# Residue Swaps in a Three-Helix Minibinder Against an N-Acetyltransferase

The target is an N-acetyltransferase, or possibly one domain of it.

Target sequence: MQNEAKASKPYVRLATRKDTFELAPRLRQEDVEEVFHSSGMPPELALRFSLAVSNIAYAVVWRGQVIALFGIAGQLTWGEEGATGFPWMLASEELPLIRKSFLRECRGYVEGWLEAHDELEGYAWAENQVHIQWLRWLGFTIDPPVPFGINDQPFQRFYLRKEDHHV

The starting design is a 75-residue minibinder.

Starting sequence: MREKKRRFAERLGSVIEEGLAEYREMLREEKDPDSERAKDLRSYIKMLERYRKVYDEGENPVEAFNAVMRLIMGR

This is the structural model for those sequences.
């Protein structure tokens, strides 16, 4: 049995703390800069905090490596249940290589999160066009850039309301 | 239910404490106190100390969690 044939399909599982250490040194530069401009955190700290504050988080595994972590905060953890969810994703350069198989699965997660929240919201660094294109494909509305985070860099608010989502 | 929320909220406190321990050890091992790495480690330690202070001032773990999240998100 060829390990390459098995590893050619990505899969998703619940994220673990170990996944943050494995992904951090391979985080794509756009995501490294985004987390730094937002909070001043290095990749490993941003990933660990993202996991810790998330109601649920997942790892995308491809060819034996973690190539992305993603999840959602805010449902039960922000103290405001059912109002707004804060989805997030941080990835390596390999994520585009599995775009077709992962994007359809992502729509399923978004649909599920809209069952639990009235609105999904976040901010993406305006220079992180890879991230913004994924958000557009998932159906998010993208606002014009505003100063945001510790460096007042241009970030674009993205959001998706349950009432606006076409199911 | 209340115990699950408390344990969940305490995860943030654990990440803060683990990060402080790790970065303080890395800084202690850094040979050049003026290196870019040493400067970065001091910045991360200062950030985590601020988060810990806000976390420790919360009346309960859930409130402490929310206070730190507002600090991280509301900059």

Every structure here is a computed model, and every verdict on binding comes from how well the modelled interface scores, not from a measurement.

## I16A/L48V

The first baseline is the starting design itself. Ile16, on the binder's helix 1, rests against the target's Phe49. Leu48, on helix 2, covers Phe49 too, along with the target's Leu45. This variant trims both side chains at once, to alanine and valine.

The double swap is expected to be a much weaker binder, and the baseline stands. The model no longer places the binder with any confidence, so no new contacts can be read. Both swaps remove hydrophobic bulk facing Phe49, which probably leaves that ring poorly covered, but the pair cannot say which loss matters more.

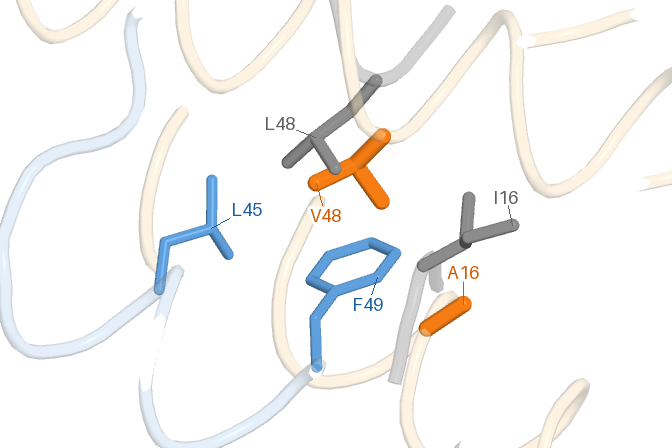
The I16A and L48V swaps near the target's Leu45 and Phe49, with old side chains in gray, new ones in orange and target residues in blue. Here and below, any dashes link polar atoms that lie close in one sampled model; some don't hold up in repeat predictions, and the text doesn't count them.

## K5L

Lys5 lies near the start of helix 1 and only grazes the target's Leu76. The swap replaces its long, charged chain with a compact, greasy one.

The calculation neither favors nor disfavors the change, so Lys5 stays. Leu5 does settle against Leu76, and the binder's Arg11 gains contact with the target's Ala52, but the binder's Phe8 loses its contact with Val53. The new hydrophobic contact may simply be offset by the one lost nearby.

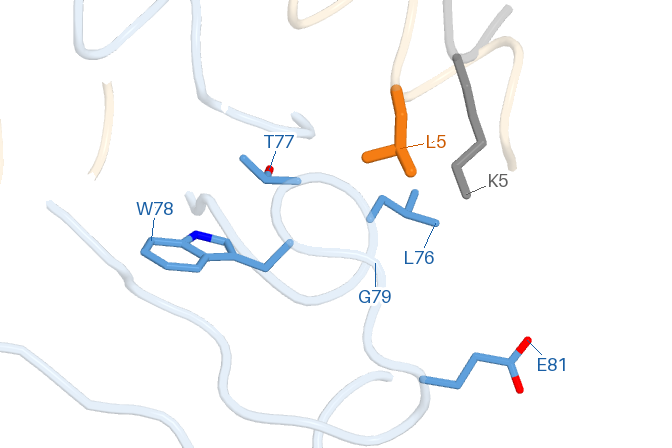
The K5L swap beside the target's Leu76, Thr77, Trp78, Gly79 and Glu81.

## L12A

Leu12 sits mid-helix 1 and, like Ile16, leans on the target's Phe49. Here it is cut back to alanine, with nothing else altered.

This variant is strongly disfavored by the calculation and is not carried forward. Ala12 still reaches Phe49, yet its surroundings shift: Ile16 loses Phe49, Tyr23 loses the target's Leu45, and Arg11 gives up a hydrogen bond to the backbone of Ser54. New hydrogen bonds from Lys5 and Tyr51 to the backbone of Glu80 and Ser39 do not make up the difference. The likely reason is size, since a methyl group fills much less space against Phe49 than leucine does.

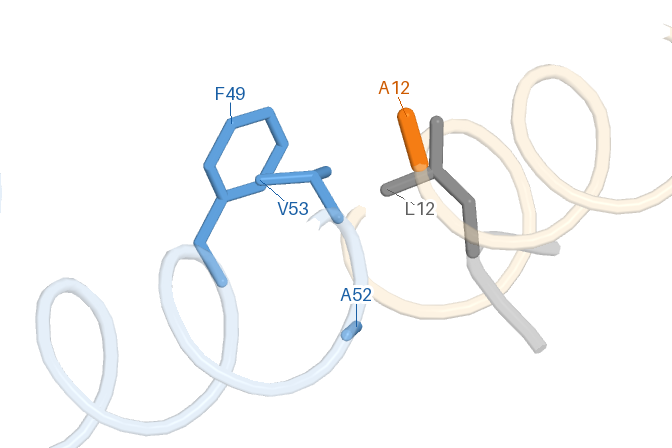
The L12A swap facing the target's Phe49, Ala52 and Val53.

## R11E/R75L

In the baseline, Arg11 on helix 1 hydrogen-bonds to the backbone of the target's Ser54. Arg75, the binder's last residue, has no steady partner on the target. The variant gives position 11 the opposite charge and position 75 a neutral, hydrophobic side chain.

Together the swaps are expected to make a weaker binder, and neither is kept. Glu11 lies against Ala52 and no longer bonds to Ser54. Elsewhere, Phe8 loses Val53 and Glu22 loses its salt bridge with the target's Arg17. Reversing the charge at position 11 may be part of the cause, but R75L was not tested apart from it.

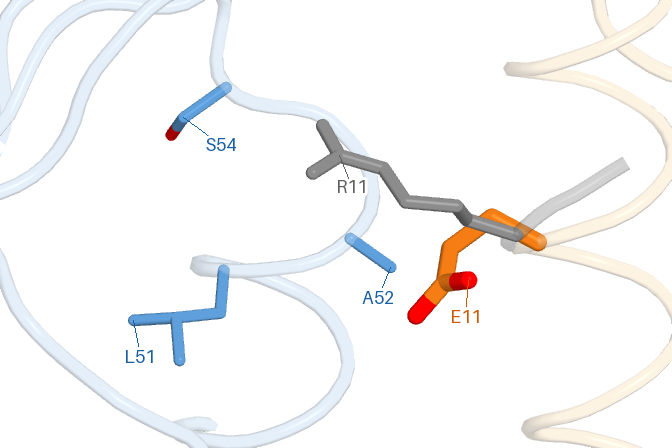
The R11E swap near the target's Leu51, Ala52 and Ser54.

## M73S

Met73 is near the end of helix 3, where it makes only glancing contact with the target's Phe148. Serine is both smaller and more polar.

Even so, the variant is disfavored by the calculation, and Met73 remains. Ser73 touches Phe148 just as lightly as methionine did, so the listed contacts do not explain the drop. Lost hydrophobic bulk is a plausible reason, no more.

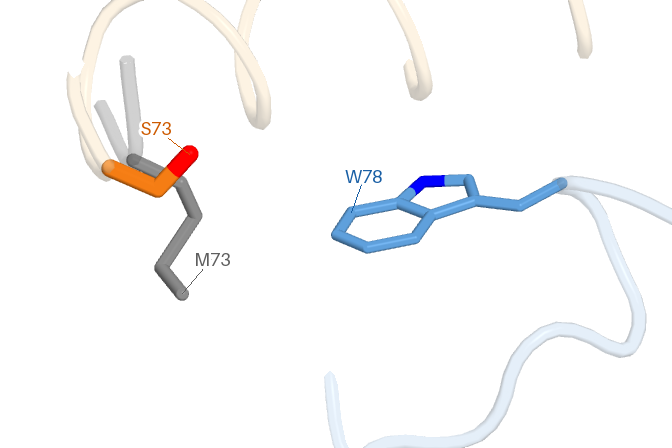
The M73S swap near the target's Trp78.

## F8R/G74Q

Phe8, on helix 1, covers the target's Val53, Ser54 and Asn55, two of which are polar. The binder's Gly74, in the tail after helix 3, has no side chain and no steady contact. The variant places arginine at 8 and glutamine at 74.

The pair is expected to be a stronger binder, and both swaps are carried into the new baseline. Arg8 hydrogen-bonds to Asn55 and to the backbone of Ser54, while the binder's Gln74 bonds to the backbone of Ser38 and rests against Phe148. Lys5 also gains a hydrogen bond to the backbone of Thr77, and Leu12 reaches Val53. There are costs: Arg11 loses its bond to Ser54, Glu22 its salt bridge with Arg17, and Tyr23 its hydrogen bond to Glu44. Polar side chains probably suit these polar partners better, though the credit cannot be divided between the two swaps.

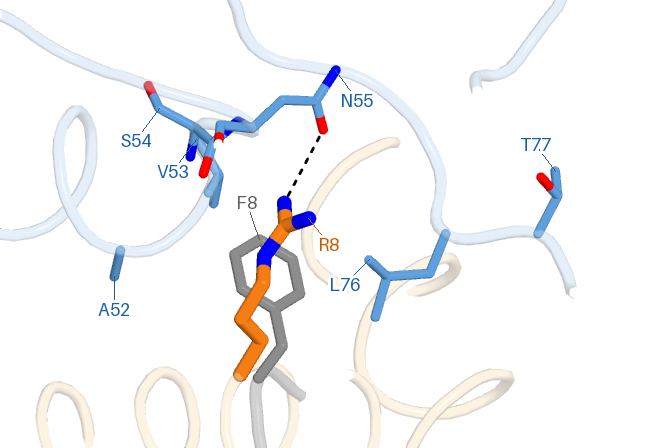
The F8R swap among the target's Ala52, Val53, Ser54, Asn55, Leu76 and Thr77.

## Y44W

Tyr44, on helix 2, stacks against the target's Pro42. Tryptophan offers a larger aromatic surface at the same place.

No real change is predicted, and the baseline keeps its tyrosine. Trp44 holds on to Pro42 and adds a hydrogen bond to the backbone of Gly40. Since both residues are aromatic, each can probably cover the proline about equally well.

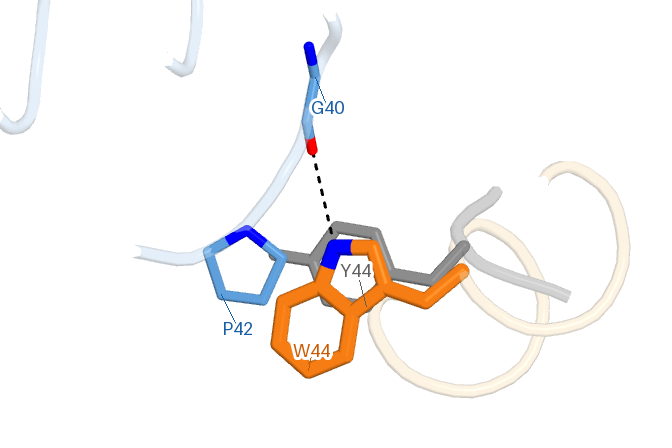
The Y44W swap beside the target's Gly40 and Pro42.

## L48Y/V62Q

Leu48 still covers the target's Leu45 and Phe49. Val62, at the start of helix 3, fits against two more hydrophobic residues, Leu76 and Trp78. The variant puts tyrosine at 48 and the polar amide of glutamine at 62.

A much weaker binder is expected, so both swaps are dropped. Confidence in the modelled pose collapses, leaving no contacts to compare. Glutamine is a poor chemical match for Leu76 and Trp78, but this variant alone cannot separate its effect from that of Tyr48.

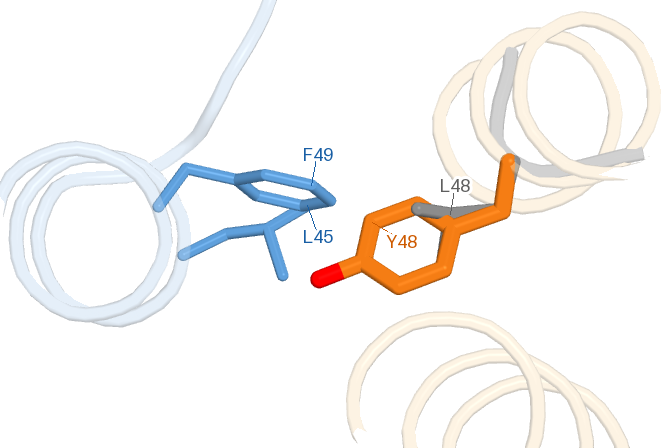
The L48Y swap, laid onto the earlier design's pose, near the target's Leu45 and Phe49.

## L48Y

Here the same tyrosine replaces Leu48 by itself, with Val62 left in place.

By calculation this variant is on a par with the baseline, which is retained. The binder adopts a different pose, in which Tyr48 packs against the target's Glu44 and hydrogen-bonds to it instead of covering Leu45 and Phe49. Tyrosine's hydroxyl probably makes that exchange possible. The large loss in the double variant therefore depends on V62Q, either alone or in combination with L48Y.

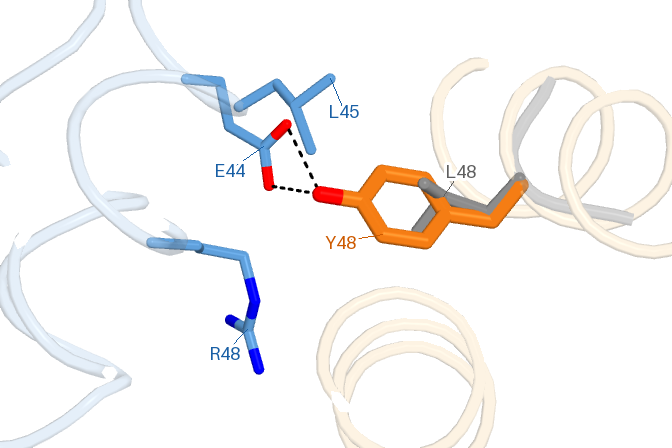
The L48Y swap in its new pose, near the target's Glu44, Leu45 and Arg48.

## M69L

Met69, in the middle of helix 3, touches the target's Val53, Gly74, Gln75 and Phe86. Leucine is also hydrophobic, but branched and less extended.

The calculation favors this swap, and Leu69 joins the baseline. It keeps Val53, Gly74 and Gln75 but gives up Phe86. Elsewhere, Tyr23 regains its hydrogen bond to Glu44, the binder's Gln74 touches Ser38, and Arg75 lies against Tyr123. Leucine's own contacts do not account for the gain; the improved contacts around it may.

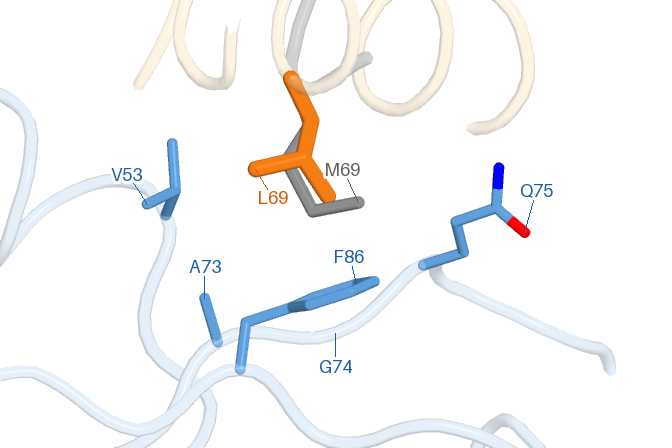
The M69L swap among the target's Val53, Ala73, Gly74, Gln75 and Phe86.

## S14A

Ser14 is on helix 1 but has no steady contact with the target. The swap removes its hydroxyl.

The prediction is essentially unmoved, and the baseline continues with serine. Ala14 has no steady contact either, which fits a position that takes little part in the interface.

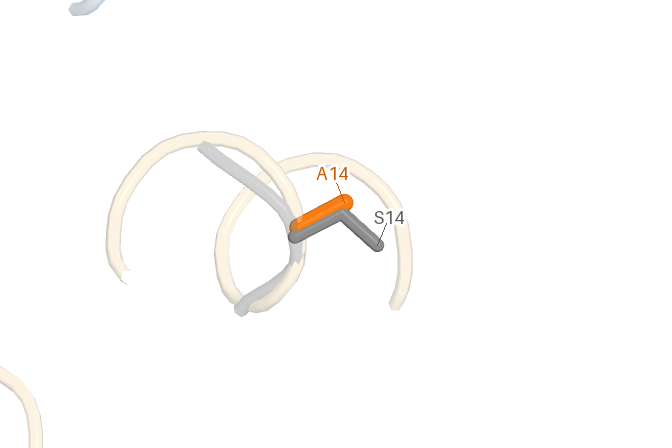
The S14A swap, with no target residue close enough to be drawn.

## K5F/E18D

Lys5 now hydrogen-bonds to the backbone of the target's Thr77, and Glu18, further along helix 1, forms a salt bridge with Arg17. The variant makes position 5 aromatic and shortens the acid at position 18.

The two swaps together leave predicted binding about level, and neither is adopted. Phe5 trades the hydrogen bond for packing against Leu76, Gly79 and Glu80. Asp18 loses Arg17 and only brushes Arg48, probably because its side chain is shorter. One change may be masking the other.

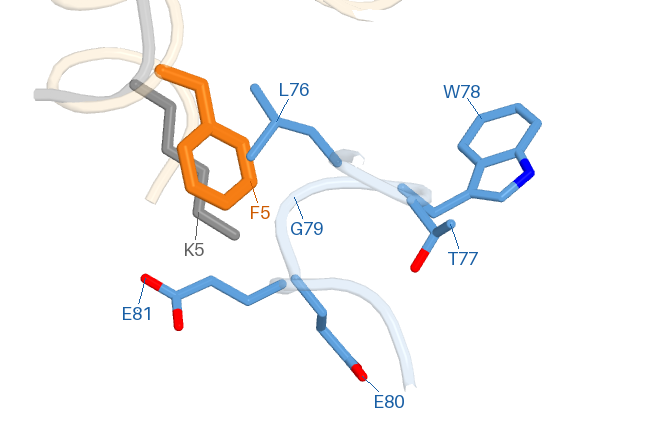
The K5F swap near the target's Leu76, Thr77, Trp78, Gly79, Glu80 and Glu81.

## F65L/R75F

Phe65, on helix 3, packs against the target's Val53 and Leu76. Arg75, idle in the starting design, now pairs with Glu121 and lies against Tyr123. The variant puts leucine at 65 and phenylalanine at 75.

It is expected to be a far weaker binder, and the baseline is unchanged. Leu65 keeps Leu76 but loses Val53, while Phe75 hardly meets Tyr123. Leu12, Asn66 and Leu69 each lose a contact as well. An uncharged ring cannot replace the salt bridge to Glu121, a likely part of the loss, though the share due to F65L is unknown.

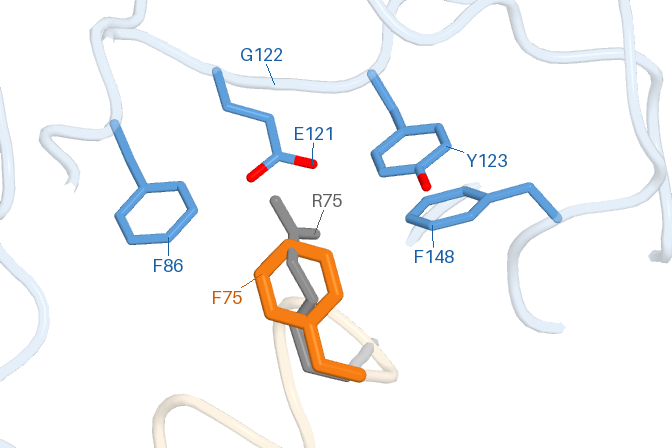
The R75F swap near the target's Phe86, Glu121, Gly122, Tyr123 and Phe148.

## M73L

Met73 now rests on the target's Phe86. Leucine keeps the position hydrophobic.

The calculation sees no meaningful difference, so methionine stays. Leu73 holds the same contact with Phe86, although Ile72 loses Met41. Similar greasy character probably explains the tie, and it agrees with the poorer showing of serine here.

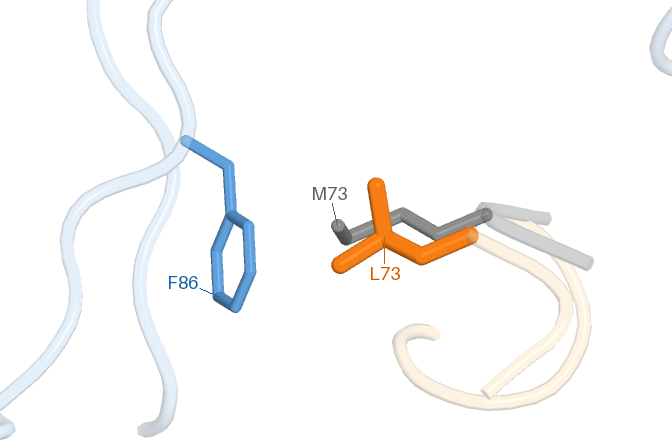
The M73L swap beside the target's Phe86.

## E36Q/I72V

Glu36, on helix 2, has no steady contact with the target. Ile72, on helix 3, covers Met41 and Phe49. The variant removes the charge at 36 and one carbon at 72.

Predicted binding holds steady, and neither swap is taken up. Gln36 remains without a partner, and Val72 keeps Phe49 but loses Met41. Valine probably retains enough hydrophobic surface for this spot.

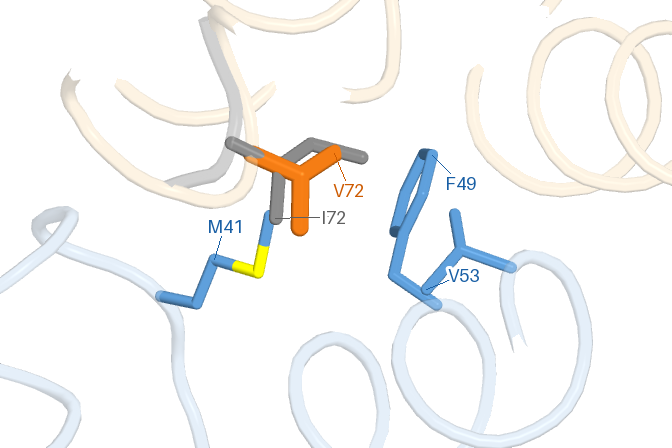
The I72V swap near the target's Met41, Phe49 and Val53.

## The Final Design: F8R/M69L/G74Q

The best design overall carries three swaps from the start, F8R, G74Q and M69L, and is expected to be a stronger binder than the starting design.

Final sequence: MREKKRRRAERLGSVIEEGLAEYREMLREEKDPDSERAKDLRSYIKMLERYRKVYDEGENPVEAFNAVLRLIMQR

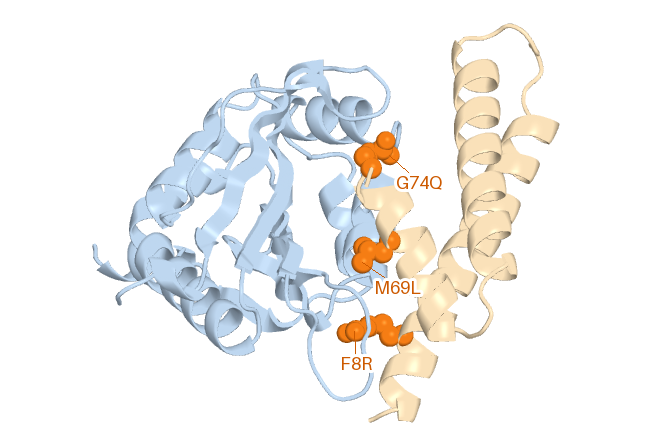
The whole final complex, with the target in pale blue, the binder in pale orange, and the changed side chains Arg8, Leu69 and Gln74 as orange spheres.

## What This Target Wants From a Binder

The predictions favor a hydrophobic core built around the target's Phe49, with Met41, Leu45 and Val53 beside it. Binder position 12 needs leucine's bulk rather than alanine. Positions 16 and 48 should not be trimmed together, though 48 accepts tyrosine through a changed pose. Position 72 appears to tolerate valine.

Around the target's Leu76 and Trp78, a hydrophobic residue at 62 looks safer than glutamine, while position 5 is permissive. Leucine at 69 is favored, and position 73 does well with methionine or leucine but not serine. An aromatic residue at 44 suits Pro42.

At the polar edge, arginine at 8 and glutamine at 74 are favored as a pair. Acids at 18 and 22 can meet the target's Arg17 and Arg48, although shortening 18 did no visible harm alongside K5F. Arginine at 75 can pair with Glu121. Replacing it, or Phe65, carries risk, since losing both together is strongly disfavored. Acid at 11 is also best avoided, with the caution that it was tried only together with R75L.